# Designing a minibinder for restriction endonuclease subunit S

The target is a bacterial restriction endonuclease subunit S, or possibly one domain of it. Its binding site combines helices bearing aromatic, aliphatic and charged side chains with a short strand and nearby loops.

Target sequence: MDSLCTVKGGKRLPADCELLDDPTEHPYIRVRDVGGSRYVCLTDQFQYIDEETHQAISRYIVNTGDIVISIVGTIGLLGKIHSSLDKANLTENCVKLAGIHTVTSDYLYYTLCYKKQIKEIDLLTVGAVQAKLPMYNIQSMKILVPPTKVISDFQKKMNALDEQIEANTMEIQKLNELRSVLLAKLSD

Starting minibinder: MKLLKEFGKSFKKLLMEQFDEVGYYDPDNPDPFSIDEDYESEEEAEEYVSDFADNIIELVKKDVLN

This is the structural model for those sequences.
């Protein structure tokens, strides 16, 4: 793992700071925002931090294409950062995989999904009362690395499929908005 | 979908054709493209890589079809 990317934790808010429901320039990614799909996208359910709070934790951001994994609470939730959350702040209850090289972030994402499916990530968790996934265990994780031509073909085909995945996500969001409008009208 | 079928065939075919060059990234290993010695035989290692490819394909299919 650590030969393919930088593994780094998020940061909790400073004392006396709070999450805001009203939008700012600084979304804050929580564990509850991860694992619903391949992408972690900005939604109307997000919470935010103000500029002063962000400045205190400004080093603990994610960028487009980073992978995040939950390490406390519901462990092993995975997501790839969408461009709508570029430079968003990350909770201390997640780790980012940043600066991914040699393989693509799509290849690494699905490799981690497989390791979760076969319970390999579960074997890396520790603690009986409050389970944690230690950062060292993520860093030491063995990742299959195919030759460059296999990764390149994989990514070329993933790029073609991404348009369909993106379009499906946007269509679902539009349908949910319509459902909410219709439900509100029926409640009148 | 035709594109999704081509993905599945291409990925597994290329990976298995290059099986001898597939490895683990291990910072303590000077040869990063070697298969881990945890397998009892080359046949067992090949089976693991084949199962990995099949499962990656299925995970991608779930994302596209949902």
């Amino acid at each position: 793992m650590d030969s393919l990317c930088t593994v780094k934790g998020g940061k909790r808010l400073p004392a006396d700071c709070e999450l805001l429901d009203d939008p700012t320039e600084h979304p804050y990614i929580r564990v509850r925002d991860v694992g619903g799909s391949r992408y972690v996208c900005l939604t109307d359910q997000f919470q935010y931090i103000d500029e002063e709070t962000h400045q205190a934790i400004s080093r603990y951001i994610v960028n487009t294409g980073d992978i995040v994994i939950s390490i406390v609470g519901t462990i092993g939730l995975l997501g790839k950062i969408h461009s709508s959350l570029d430079k968003a702040n990350l909770t201390e209850n997640c780790v980012k995989l940043a600066g991914i090289h040699t393989v693509t972030s799509d290849y690494l994402y699905y490799t981690l999904c497989y390791k979760k499916q076969i319970k390999e990530i579960d074997l890396l968790t520790v603690g009986a009362v409050q389970a944690k996934l230690p950062m060292y265990n993520i860093q030491s994780m063995k990742i299959l690395v195919p030759p460059t031509k296999v990764i390149s073909d994989f990514q070329k085909k993933m790029n073609a499929l991404d348009e369909q995945i993106e379009a499906n996500t946007m269509e679902i969001q539009k349908l949910n908005e319509l459902r909410s409008v219709l439900l509100a009208k029926l409640s009148d | 979908m035709k594109l999704l079928k081509e993905f599945g065939k291409s990925f597994k075919k290329l990976l298995m054709e290059q099986f001898d060059e597939v490895g683990y990234y291990d910072p303590d290993n000077p040869d990063p493209f070697s298969i881990d010695e945890d397998y009892e035989s080359e046949e067992e290692a090949e089976e693991y890589v084949s199962d990995f490819a099949d499962n990656i394909i299925e995970l991608v299919k779930k994302d596209v079809l949902n």

All structures and outcomes here are computed rather than measured, so read each change in binding as a prediction.

The 66-residue binder lays its first helix along target V150 to L161, a strand beside target I143 to V145, and its second helix across target Y110 and Y114. Each trial makes substitutions in the parent sequence, the best binder so far. Residues numbered above 66 belong to the target, and the rest are the binder's unless stated otherwise.

## Trial 1

What does L14Y/L59W do to the starting design?

Result: The variant is predicted to bind about as well, and the parent sequence stays. Y14, in the first helix, keeps leucine's contact with D153 and also reaches K149 and V150. In the second helix, W59 trades packing against Y114 for a hydrogen bond to Q117. Binder F11 and L15 lose touch with V150, so gains and losses may cancel.

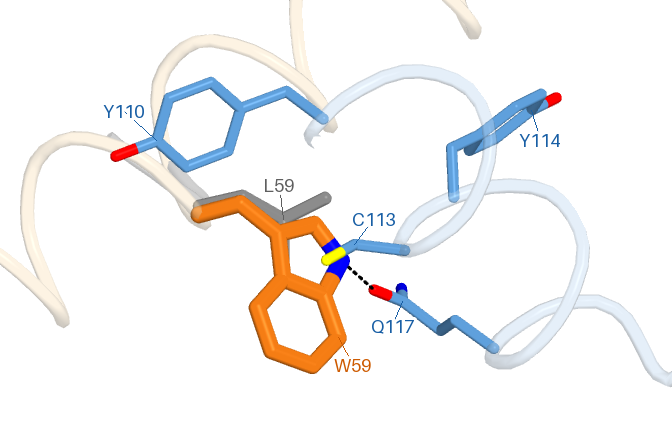
L59W is shown with the old side chain in gray, the new one in orange, and target Y110, C113, Y114 and Q117 in blue. Here and below, any dashes link polar atoms that lie close in one sampled model; the text goes by what most predictions agree on, which may be fewer bonds.

## Trial 2

How does L14E/Y25L/Y48E/N55D fare?

Result: It is predicted to bind worse and is set aside. On the binder's strand, L25 gives up tyrosine's contacts with target S3, L4, T102 and V145, and G23 loses its backbone hydrogen bond to V145. E48 leaves L144, while D55 keeps asparagine's contacts. E14 forms a salt bridge with K149 but sits near the negative D153. Looser strand pairing and charge repulsion could both contribute.

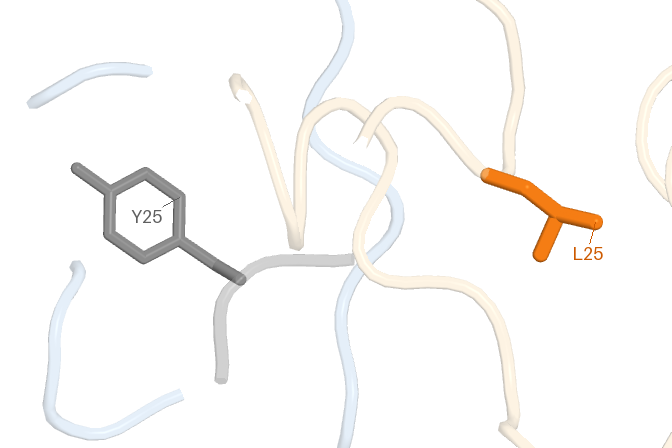
Y25L is shown with the old binder laid onto the new pose, and no target residue lies close enough to be drawn.

## Trial 3

What follows from F11Y/D38E?

Result: The variant is less likely to bind, by the model, and is dropped. In the parent sequence, F11 of the first helix rests against V150 and F154, while loop residue D38 only grazes K142. The variant cannot be placed reliably, so its contacts are unknown. Tyrosine's hydroxyl may be costly in a nonpolar patch, though the substitutions are not tested separately.

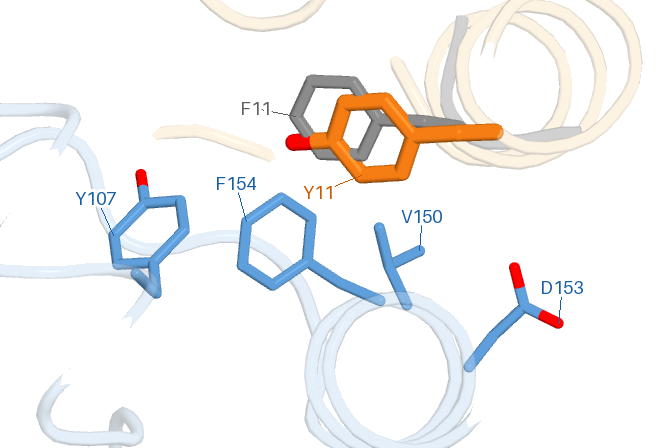
F11Y is shown with target Y107, V150, D153 and F154.

## Trial 4

What is the effect of E21V/Y24W/D63H/N66Q?

Result: Predicted binding is essentially unchanged, and so the parent sequence stands. V21 still meets P147, W24 still lies along K142 to L144, and H63 preserves the hydrogen bond to Y110 while adding contact with Y109. The binder's last residue loses a glancing contact with N168, and Y48 leaves L144. The replacements appear mostly to do the same jobs as the originals.

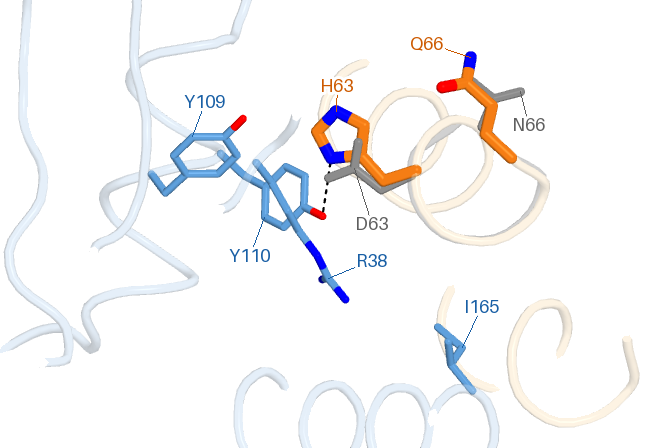
D63H and N66Q are shown with target residues R38, Y109, Y110 and I165.

## Trial 5

How does the design respond to F11L/D63I?

Result: The pair is predicted to diminish binding sharply and is not kept. No dependable model of the complex emerges. Leucine removes the aromatic ring that lies against V150 and F154, and isoleucine's side chain cannot replace the hydrogen bond from D63 to Y110. Either loss could matter.

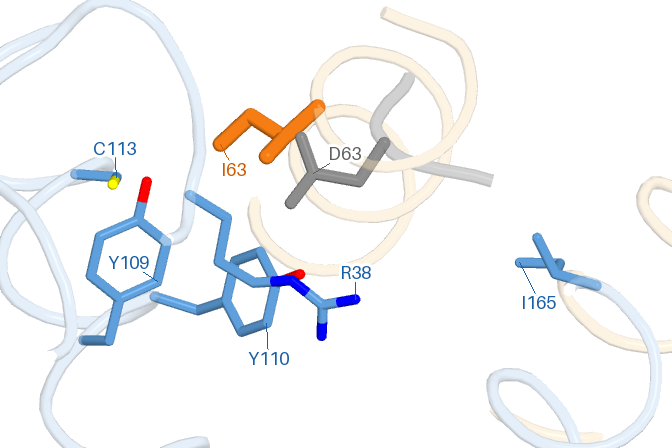
D63I is shown with target Y109, Y110, C113 and I165.

## Trial 6

What happens with G23R/N55D?

Result: This variant is predicted to bind better and becomes the parent sequence. On the strand, R23 keeps glycine's backbone hydrogen bond to V145. D55 stays against Y114 but loses the hydrogen bond to Q117. The gains lie in the loop after the strand, where D26 forms a salt bridge with K142 and P27 meets S140. Replacing a flexible glycine may steady this stretch, but neither substitution can be credited alone.

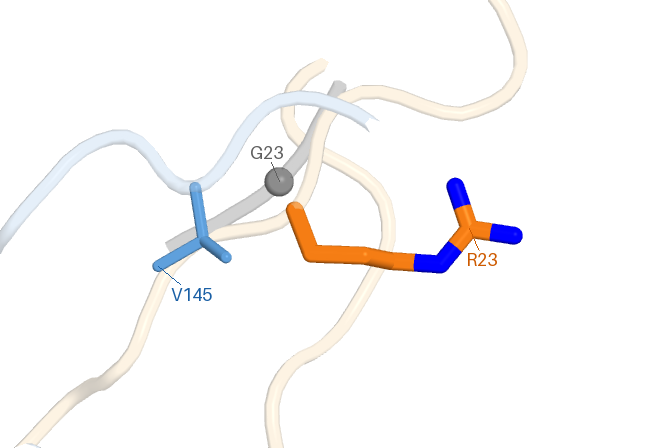
G23R is shown beside target V145.

## Trial 7

How does F11E/Q18I/F52W/V60F compare with the parent sequence?

Result: It is far less likely to bind, by the model, and is discarded. Its position on the target is too uncertain to assign contacts. E11 would bring a charge to the nonpolar V150 and F154, and I18 removes a polar group near K149. In the second helix, W52 and F60 add bulk where the original residues already meet target tyrosines. A buried charge and crowding are both plausible causes.

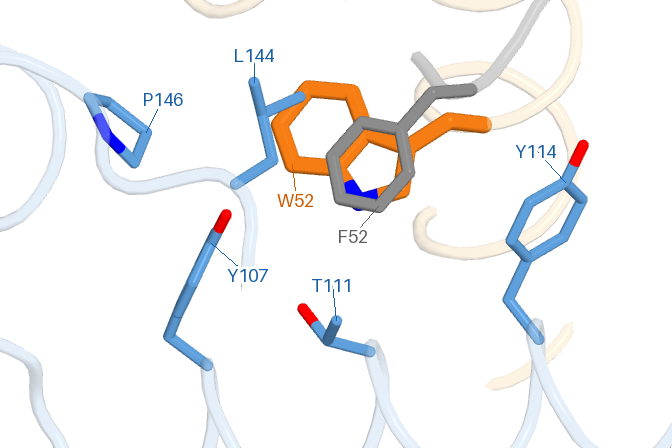
F52W is shown with target Y107, T111, Y114, L144 and P146.

## Trial 8

Where does Y24F/Y25L/I35R/K62N lead?

Result: The design is about as likely to bind as before, by the model, and the parent sequence is retained. F24 keeps L144 but loses K142 and I143. R35 leaves L144, and N62 loses a faint contact with Q117, while F7 gains M158. L25 shifts from target S3 to target L4 and preserves the backbone hydrogen bond to I143. The strand may tolerate different side chains as long as its backbone stays paired.

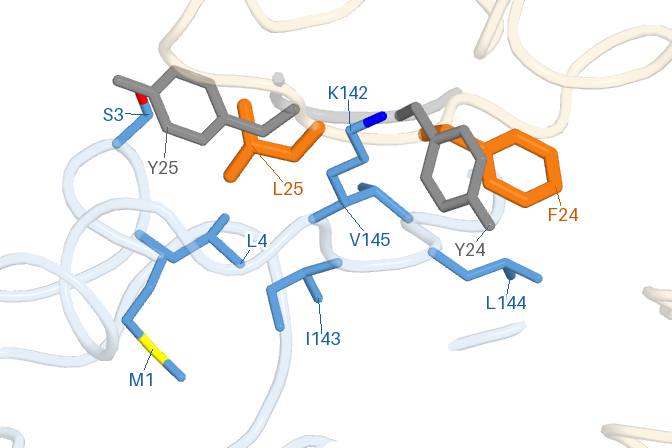
Y25L and Y24F are shown with target residues S3, L4 and K142 to V145.

## Trial 9

What comes of E6Y/F7L in the first helix?

Result: These substitutions are predicted to diminish binding and are left behind. Position 6 only brushes K157 with either side chain. L7 keeps F154 and K157 but no longer reaches L161, and D38 loses its salt bridge with K142. New contacts from binder L3 to L161 and I56 to F154 apparently fail to compensate. Leucine may be too small to span this surface.

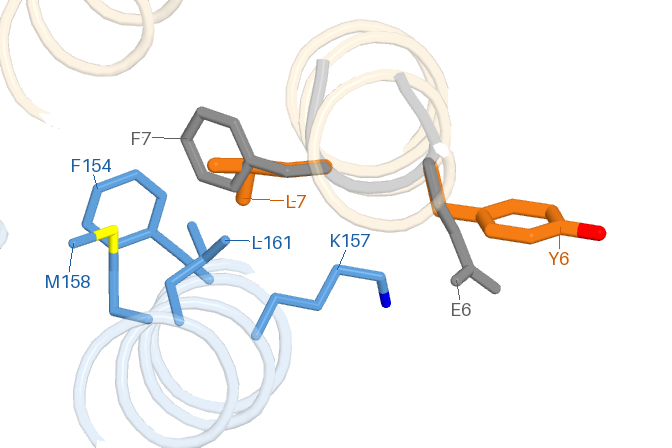
F7L and E6Y are shown with target F154, K157, M158 and L161.

## Trial 10

What does F11M/P30S do?

Result: The variant is predicted to bind much worse and is rejected. M11 holds F154 but loses V150, and S10 loses its hydrogen bond to D153, although L14 gains K149 and V150. Loop position 30 has no lasting contact in either design. These modest shifts do not fully explain so large a drop. Flexible methionine may replace a flat ring poorly, or losing proline may loosen the loop.

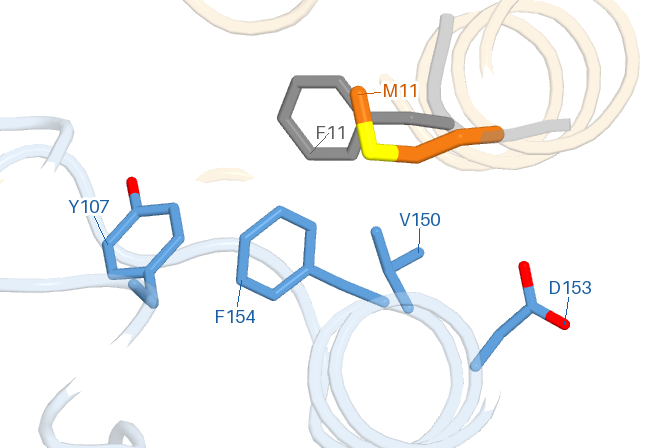
F11M is shown with target Y107, V150, D153 and F154.

## Trial 11

How does L3Y/L4T, at the start of the first helix, affect the design?

Result: Binding becomes less likely, by the model, so the parent sequence remains. Y3 extends leucine's contact with A160 to K157 and L161, and hydrogen bonds to the K157 backbone. T4, however, scarcely reaches L161, which binder L4 rests against, and the hydrogen bond between S10 and D153 disappears. These losses may outweigh what the tyrosine adds.

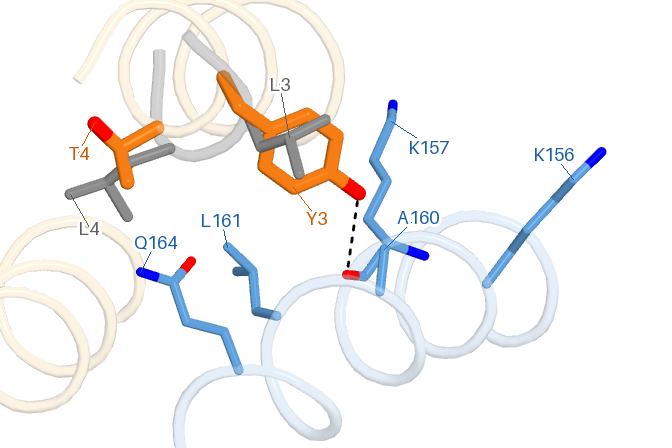
L3Y and L4T are shown with target K157, A160, L161 and Q164.

## Trial 12

What is the outcome of L3W/F7W/S10H/L14H?

Result: The set is predicted to diminish binding greatly and is not adopted. W3 moves from A160 to K157, W7 loses L161, and H10 gives up serine's contacts with D153 and K157. H14 does hydrogen bond to D153 and touch V150, but in the second helix V64 loses I165. So many larger side chains on one face may keep the first helix from seating closely.

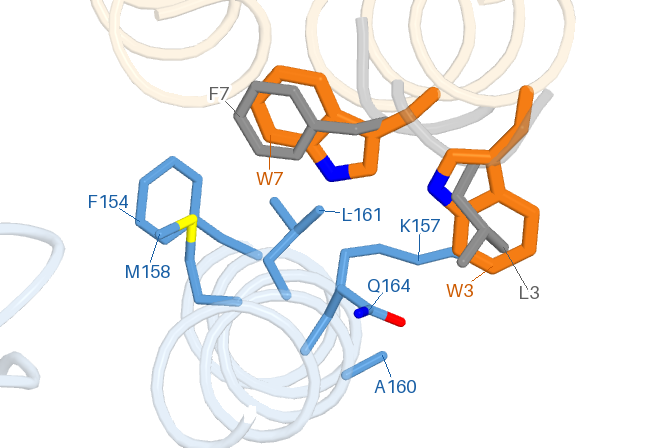
F7W and L3W are shown with target F154, K157, A160 and L161.

## Trial 13

How does F7N/S10N/Y25L/L59N turn out?

Result: It is predicted to bind far worse and goes no further. The model finds no trustworthy arrangement, so only the old contacts offer clues. F7 lies against F154, K157 and L161, and L59 against Y110, C113 and Y114. Polar asparagine probably suits neither patch, although the substitutions at positions 10 and 25 may also contribute.

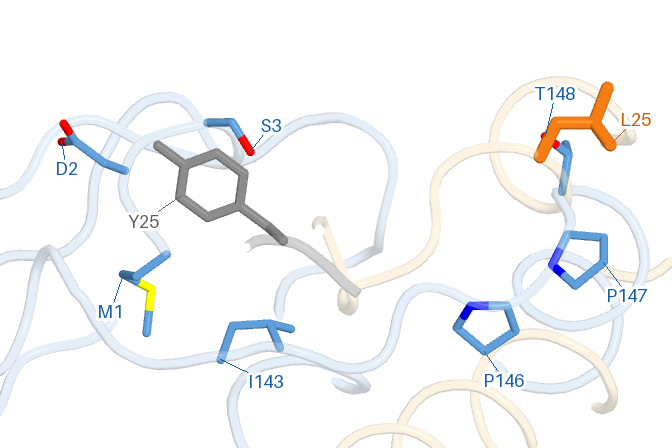
Y25L is shown with the variant laid onto the earlier design's pose, near target residues M1, D2, S3, I143 and P146.

## Trial 14

What happens with L14K/R23Q/Y25F/D38E?

Result: This design is predicted to bind worse, leaving the parent sequence in place. Q23 and F25 keep their backbone hydrogen bonds, and E38 keeps the salt bridge with K142. K14 forms a salt bridge with D153 but lies near the positive K157, and E21 loses P147. The contacts give no clear cause, though a charge of either sign at position 14 meets a like charge on the target.

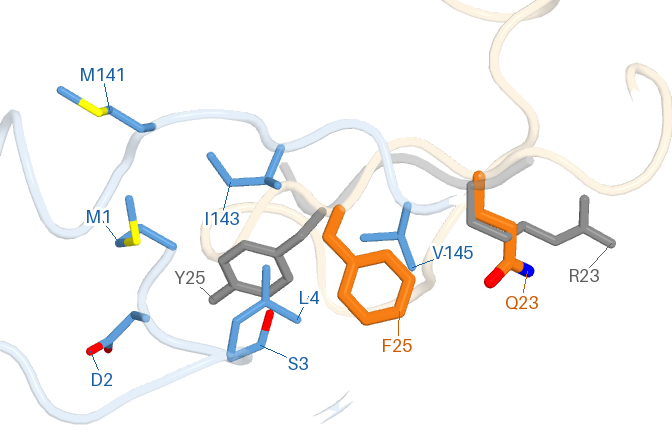
Y25F and R23Q are shown with target residues S3, L4, I143 and V145.

## Trial 15

What is the effect of L14N/Q18S/Y48E/V49L?

Result: The combination is predicted to boost binding and is carried forward as the parent sequence. N14 hydrogen bonds to D153 and touches V150 without bringing a charge. The shorter S18 keeps P147 but leaves K149 and V150. In the second helix, E48 releases L144 while L49 settles against it, where valine hardly reached. Elsewhere, F7 regains M158, D55 hydrogen bonds to Q117, and P27 meets target D2, though F11 and L15 lose V150. The neutral hydrogen bond and the repacking may both help, but no substitution is isolated.

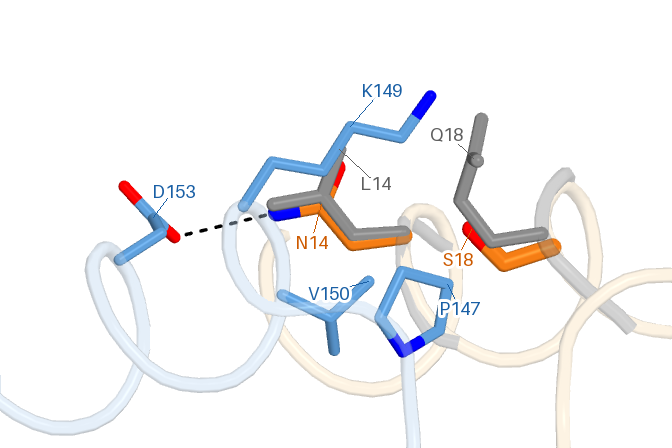
Q18S and L14N are shown with target P147, K149, V150 and D153.

## Trial 16

How does the design respond to L3I/I56T?

Result: It is much less likely to bind, by the model, and neither substitution is kept. I3 rests against L161, T56 still meets Y110, and E48 gains a salt bridge with K116 and a hydrogen bond to Y114. However, D55 loses its hydrogen bond to Q117, and L59 leaves Y114. The contacts do not account for the size of the drop, but a small polar threonine may disturb the second helix's packing.

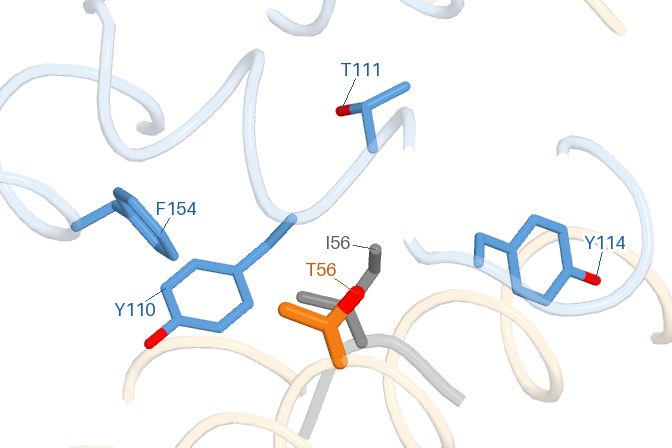
I56T is shown with target Y110, T111, Y114 and F154.

## Which design comes out best?

The design from trial 15 is predicted to bind far better than the start. It carries G23R/N55D together with L14N/Q18S/Y48E/V49L.

Final sequence: MKLLKEFGKSFKKNLMESFDEVRYYDPDNPDPFSIDEDYESEEEAEEELSDFADDIIELVKKDVLN

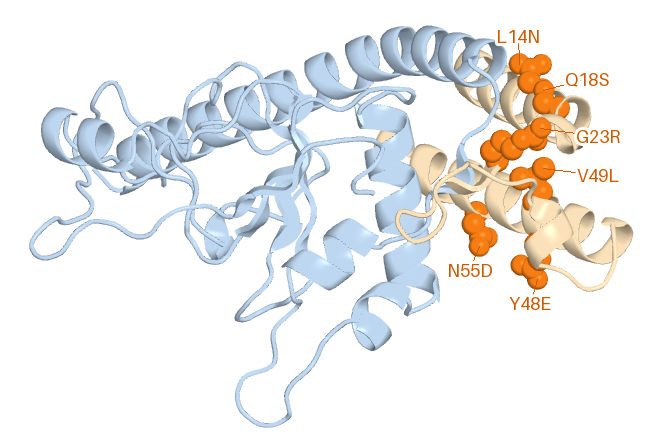
The final complex is shown with the target in pale blue, the binder in pale orange, and side chains that differ from the start as orange spheres.

## What does this target want from a binder?

The predictions favor a hydrophobic face on the first helix, with binder L4 against L161, F7 spanning F154 to L161, and F11 against Y107 and F154. Every variant replacing either phenylalanine is predicted to bind worse, though each also carries other substitutions. Beside this face, the small neutral S10 and N14 hydrogen bond to D153.

They also favor a strand whose backbone pairs with V145 and I143 through positions 23 and 25, with some latitude in its side chains. Nearby, the acidic D38 meets K142 and the nonpolar L49 covers L144. On the second helix, hydrophobic F52, I56, L59 and V60 cover the patch around Y107, Y110 and Y114, flanked by hydrogen bonds from D55 and D63.

The predictions weigh against polar residues on either hydrophobic face, several bulky additions along the first helix, a charge at position 14, and changes that loosen the strand pairing.